# Swapping side chains in a minibinder for phosphoenolpyruvate--glycerone phosphotransferase

The target was phosphoenolpyruvate--glycerone phosphotransferase from Bacillales.

Target sequence: MEHVGIVLVSHSEKAAAGICEILQQVVGEIPVEAAGGLEGGEIGTNFERIQTAIENIHNEKGTIVFYDIGSAQMNAEMAIETLGFENVHLASAPILEGAYLAAVESSVGKSVEEIFVSLNKEFN

Starting binder sequence: SNRSAMEELRELERFLERYIREAKERYAVLADSREFRKVIMRFEGALEAAQEAMASKLSEELKKFQFNMVKRKTGELVELLKEVAPRELRRLAQ

Here is the predicted structure of the unmutated complex.
Amino acid sequence: MEHVGIVLVSHSEKAAAGICEILQQVVGEIPVEAAGGLEGGEIGTNFERIQTAIENIHNEKGTIVFYDIGSAQMNAEMAIETLGFENVHLASAPILEGAYLAAVESSVGKSVEEIFVSLNKEFN
Amino acid sequence: SNRSAMEELRELERFLERYIREAKERYAVLADSREFRKVIMRFEGALEAAQEAMASKLSEELKKFQFNMVKRKTGELVELLKEVAPRELRRLAQ
Repeated sequence: MEHVGIVLVSHSEKAAAGICEILQQVVGEIPVEAAGGLEGGEIGTNFERIQTAIENIHNEKGTIVFYDIGSAQMNAEMAIETLGFENVHLASAPILEGAYLAAVESSVGKSVEEIFVSLNKEFN
Repeated sequence: SNRSAMEELRELERFLERYIREAKERYAVLADSREFRKVIMRFEGALEAAQEAMASKLSEELKKFQFNMVKRKTGELVELLKEVAPRELRRLAQ
């Protein structure tokens, strides 16, 4: 019924959107939001876009946030802390491969905890 | 302090630029250490976050909030480097 949501934080608006497209074609309808690039499409991360993406997707099943490089981790951490929502988690797995695994498991109804077990086994 | 968020962010930027440069010089022997590189990359991410906050259209209040957050996390990274660098130096010596 509800599925764990996925937020994709990338320095590139196009990269985040492309990963989102890959996930949606593979697993169908699960909650996935892209939060990439700066205003105007420049390379970087935008704190407000990350906040908005988390707000749009957040549900009681939980949310997992993936990030790529540079300031993405820091900005994602700050956005999560600022919003103060429960059950929002930052993953350190690689953004494409990690989000793909998370999306597959979310699509079959796995919890955030079960997904993190898989992510840790595969990428730690 | 009655300093603007921009002045505080610029000071943090200058600190991070100097700190990163000096850390790479001091620990040049660790250039190929994966654990050292991970910490340096986190410092570089903090520097970029400060630069993005300065370039943003955020209000004065939100810029000051971002300054405080980046500053706090930078302090955590300083403490982390103090643990990681000596440990990696000992590992290379063995």

Every structure and every effect on binding described here was computed by a predictive model, and none was measured.

## 1. A46W

In the binder's second helix, A46 rested against target M74. Swapping it for tryptophan was computed to be unfavorable. The model could not place this candidate reliably, perhaps because the indole ring needed more room than the alanine's methyl group had left.

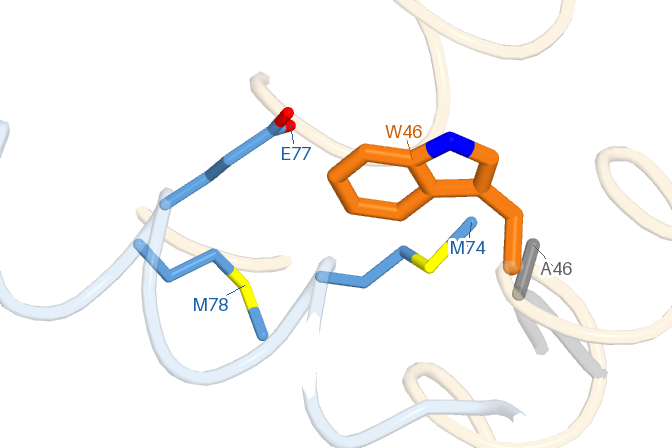
A46W near target M74, E77 and M78, with the old side chain in gray, the new one in orange and target residues in blue. In every panel, a dashed line is a polar contact in that particular model; the text follows the consensus of the predictions, so the two can differ.

## 2. K73R

Binder K73, in the third helix, lay against target M74 and formed salt bridges with target E77 and E81. With arginine there, predicted binding was weaker. The binding arrangement became uncertain even though the positive charge remained, suggesting that lysine's slender shape mattered too.

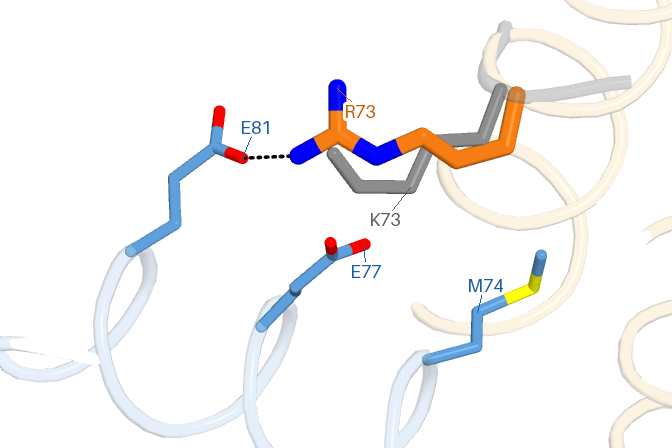
K73R beside target M74, E77 and E81.

## 3. E48S

The binder's E48, in the second helix, packed against target H11 and S71 and hydrogen-bonded to H11 and the S71 backbone. The serine candidate came out behind in the prediction. No dependable complex emerged, and serine was probably too short to reach those partners.

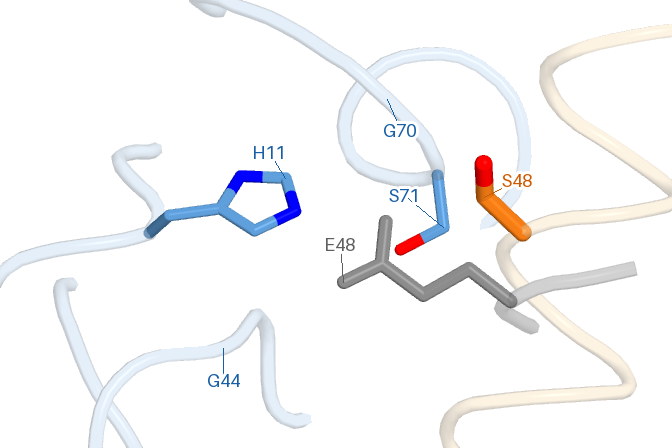
Binder E48S with target H11, G44, G70 and S71.

## 4. Q66L

This swap put leucine in place of third-helix Q66, which touched target F47. Predicted binding was essentially unchanged, so the starting design was retained. Leucine contacted both F47 and M78 of the target, but the added hydrophobic contact brought no evident benefit here.

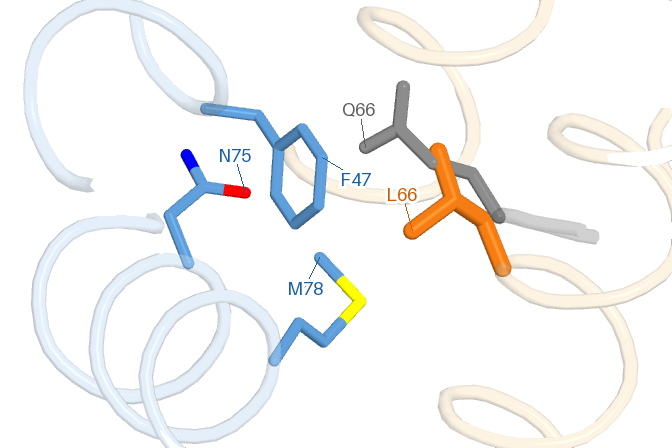
Q66L near target F47, N75 and M78.

## 5. E48N

Asparagine replaced binder E48, the hydrogen-bonding partner of target H11 and S71. The candidate was far less likely to bind, by the model. Its position on the target was unresolved. A shorter, neutral amide presumably could not reproduce the bonds made by glutamate's carboxylate.

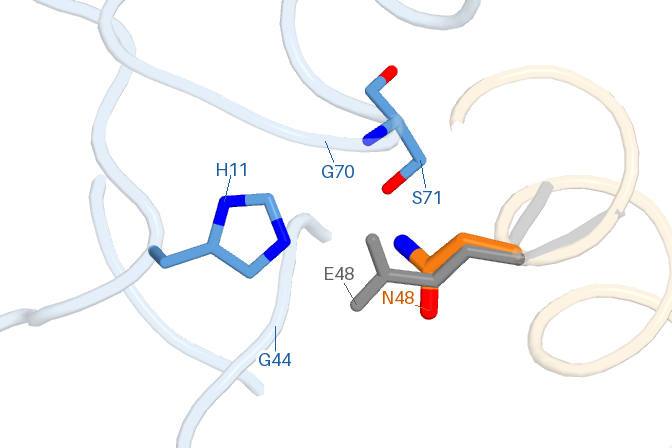
Binder E48N laid onto the earlier design's pose, with target H11, G44, G70 and S71.

## 6. K73L

Binder K73, which linked target E77 and E81 while touching M74, was changed to leucine. Predicted binding was much weaker, and the model found no convincing fit. Leucine could in principle pack against methionine, but it offered no charge to the glutamates, a likely cause of the loss.

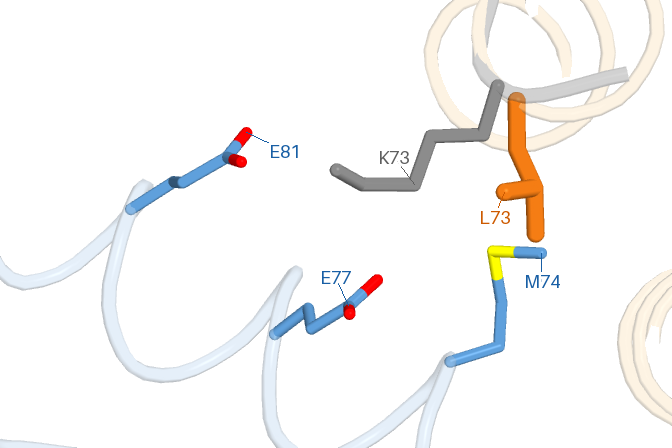
K73L overlaid on the earlier design's pose, with target M74, E77 and E81.

## 7. K73F

Phenylalanine took the place of the same lysine, between target M74, E77 and E81. This swap was computed to be unfavorable and left the docking in doubt. Taken with the arginine and leucine results, it suggested that the site suited a narrow, flexible chain with a positive tip.

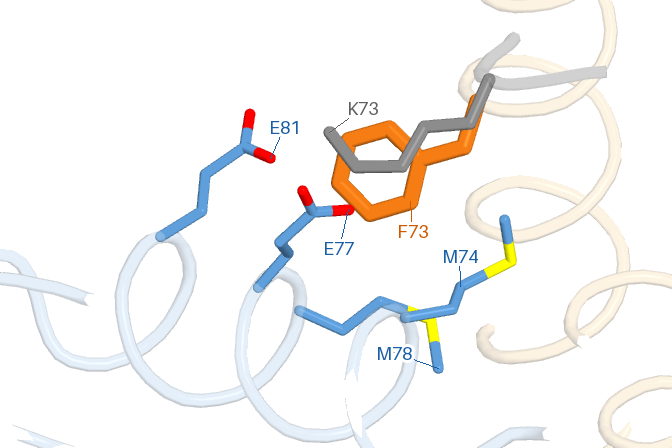
K73F among target M74, E77, M78 and E81.

## 8. L58A

L58, in the loop between the binder's second and third helices, leaned on the target's E48. With alanine there, the candidate was predicted to bind much more tightly and became the best design so far.

A58 made no consistent contact with the target. Instead, binder L62 now packed against target F47 and E48, and binder K73 reached target M78. Removing a bulky hydrophobic group from beside a charged residue may have let the third helix settle more closely.

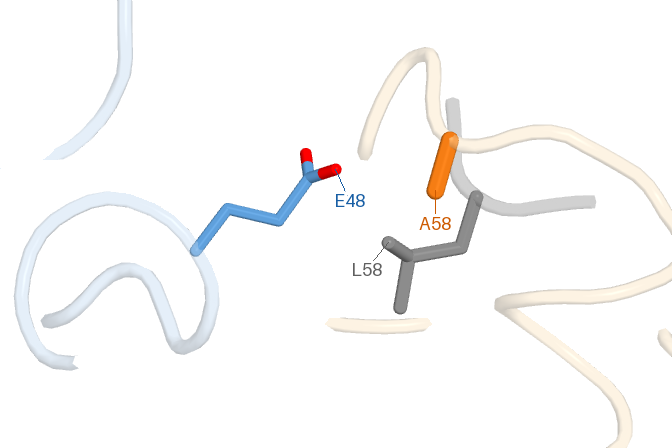
L58A next to the target's E48.

## 9. R72Y

In the design carrying L58A, third-helix R72 formed a salt bridge with target E81. Its tyrosine replacement came out far behind in the prediction. Y72 had no lasting contact with the target, the binder shifted, and binder K73 lost its packing against target M78. The charge pair had probably helped hold the helix in position.

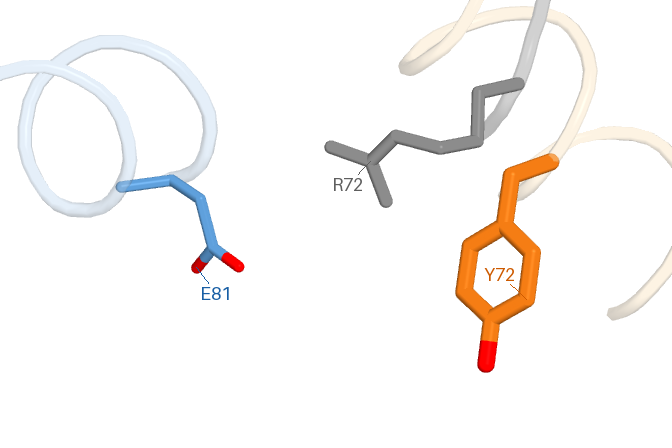
R72Y beside target E81.

## 10. E52T

Second-helix E52 packed against target loop residues L38, G44 and T45. It also hydrogen-bonded to target T45, including its backbone, and to S71 and N75. Swapping it for threonine was computed to be strongly unfavorable. The model gave no trustworthy arrangement, and the short, branched side chain likely could not span this polar network.

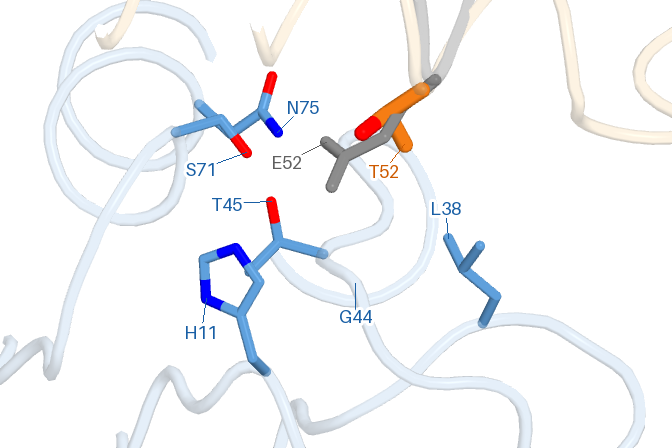
E52T with target H11, L38, G44, T45, S71 and N75.

## 11. E48L

Binder E48, still hydrogen-bonded to target H11 and S71, was swapped for leucine. The candidate was predicted to bind far more weakly than the best design so far. Leucine touched target G70 and S71, but the hydrogen bonds were gone and binder E52 no longer packed against target T45. Nonpolar contact was apparently a poor substitute at this polar site.

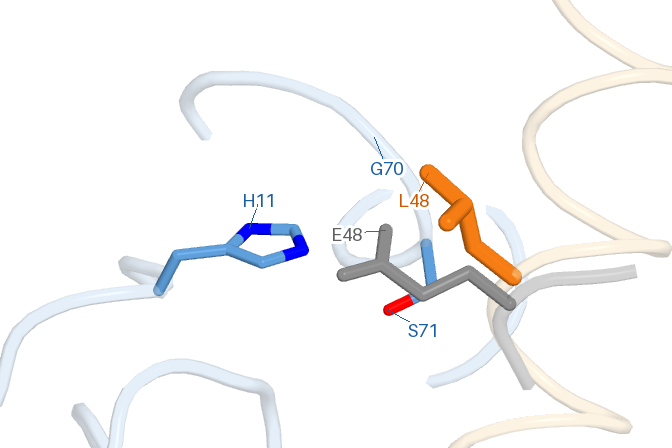
Binder E48L near target H11, G70 and S71.

## 12. E48D

Aspartate preserved the charge that binder E48 presented to target H11 and S71, on a chain one carbon shorter. Predicted binding was much weaker, with no well-defined complex. Alongside serine, asparagine and leucine, this result implied that the position needed both the carboxylate and glutamate's reach.

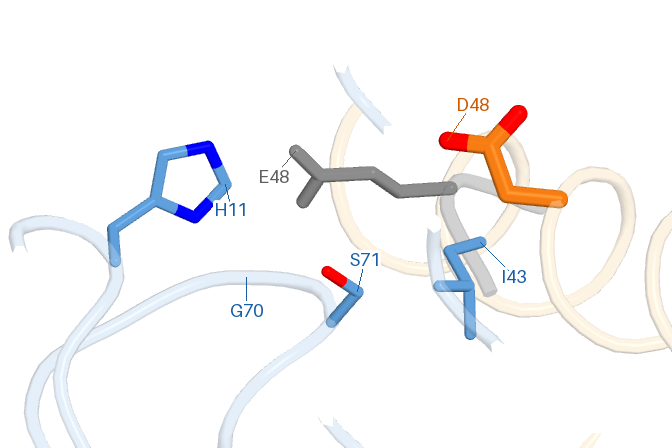
Binder E48D with target H11, I43, G70 and S71.

## 13. G45H

G45, in the binder's second helix, only grazed target G70, S71 and M74. Histidine there made the candidate much less likely to bind, by the model. Its placement was uncertain, plausibly because the helix passed too close to the target to accommodate a ring.

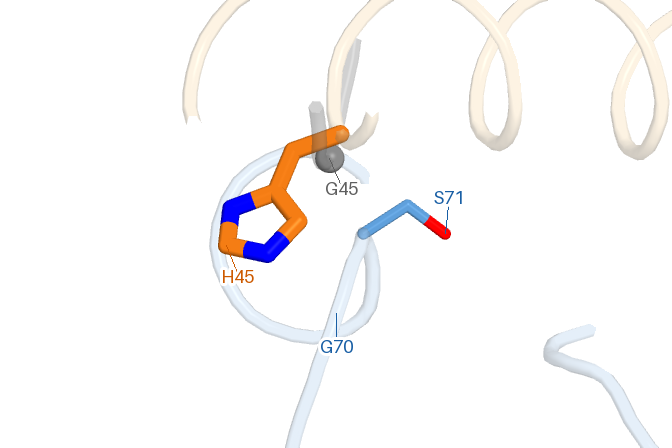
G45H facing target G70 and S71.

## 14. Q66L

Leucine again replaced binder Q66 against target F47, this time in the presence of L58A. The candidate came out ahead in the prediction and became the best design so far, carrying both swaps.

L66 kept the F47 contact, while binder A46 and V70 picked up packing against target M74. Leucine may have suited this hydrophobic surface better once the loop had been trimmed. The same swap had been neutral in the starting design, so its predicted value depended on the rest of the binder.

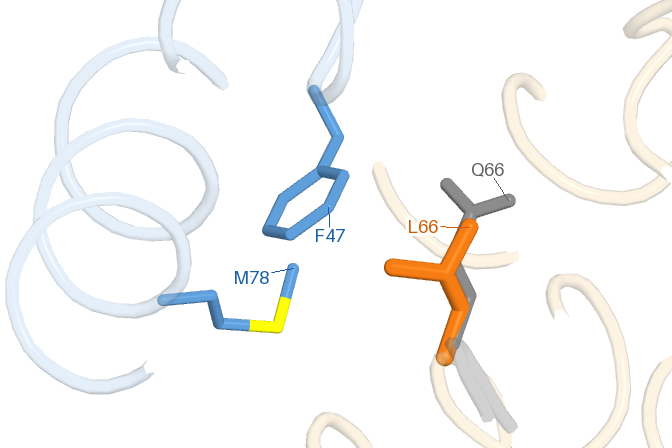
Q66L beside target F47 and M78.

## 15. R72Y

With L58A and Q66L in place, binder R72 still paired with target E81 and was again swapped for tyrosine. The candidate was predicted to bind more weakly. As before, tyrosine found no stable partner on the target, supporting the inference that the salt bridge was useful.

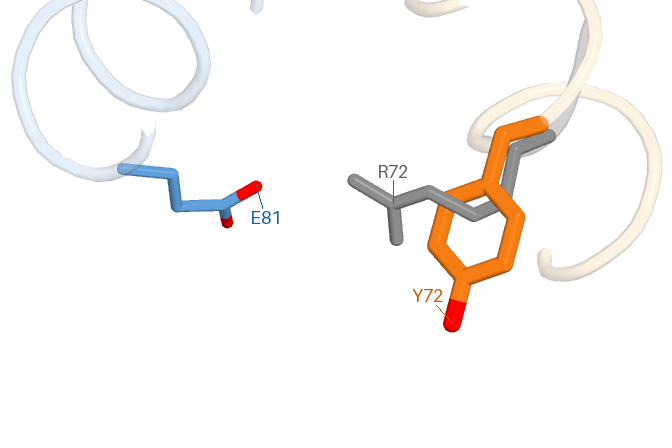
R72Y shown with target E81.

## 16. A49Q

Second-helix A49 made only glancing contact with target S71, M74 and N75. Glutamine in its place was computed to be highly unfavorable, and the model could not settle on a binding arrangement. As at binder G45, light contact by a small residue may have signaled a tight space with little room to fill.

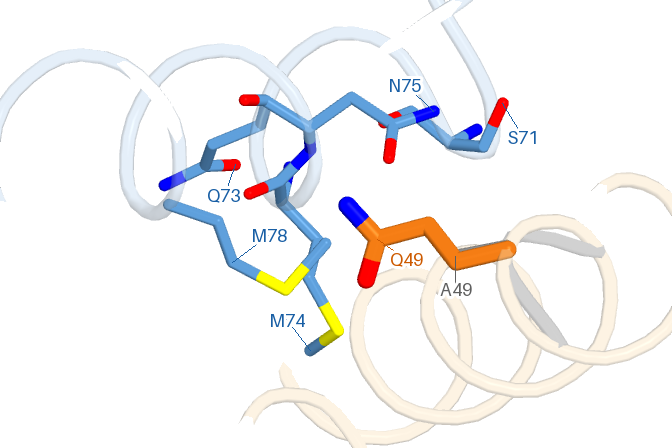
A49Q laid onto the earlier design's pose, with target S71, Q73, M74, N75 and M78.

## 17. F65H

Histidine replaced third-helix F65, whose ring lay against target T82. Predicted binding was stronger, and the swap was kept. H65 hydrogen-bonded to T82, although binder A46 and V70 lost their packing against target M74. Giving the threonine a polar partner while retaining a ring probably outweighed those losses.

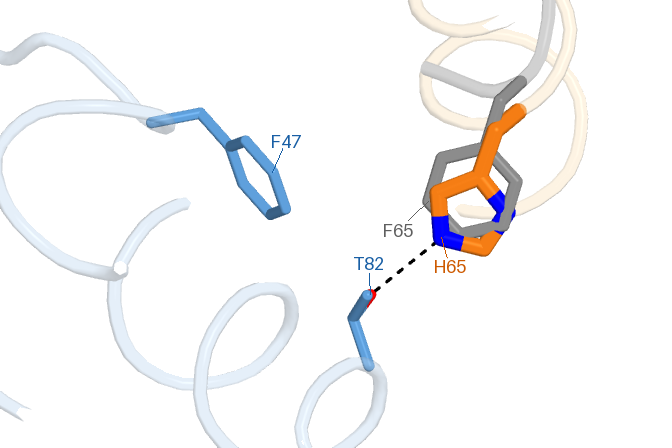
F65H near target F47 and T82.

## What this target wants from a binder

The best design overall combined L58A, Q66L and F65H. It was predicted to bind much more tightly than the starting design, and its interface was modelled with confidence.

Final binder sequence: SNRSAMEELRELERFLERYIREAKERYAVLADSREFRKVIMRFEGALEAAQEAMASKASEELKKHLFNMVKRKTGELVELLKEVAPRELRRLAQ

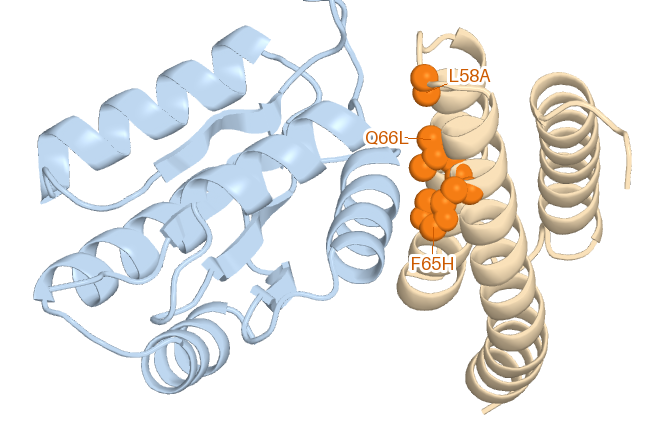
The whole final complex, with the target in pale blue, the binder in pale orange and side chains that differ from the start as orange spheres.

On the binder's second helix, the predictions favored glutamates at positions 48 and 52, long enough to hydrogen-bond into the polar patch of target H11, T45, S71 and N75. Between and beside them, small residues were preferred at 45, 46 and 49. Binder R42, which was never varied, formed a salt bridge with target E77.

On the third helix, binder L62, L66, M69 and V70 covered the hydrophobic surface of target F47 and M78, though only position 66 among these was tested. The predictions also favored lysine at 73 for target E77 and E81, arginine at 72 for target E81, and a hydrogen-bonding histidine at 65 for target T82. In the preceding binder loop, alanine was preferred to leucine at 58.

By the model, the swaps to avoid were those that shortened or neutralized the binder's interface glutamates, replaced its K73 or R72, or added bulk where its second helix ran close to the target.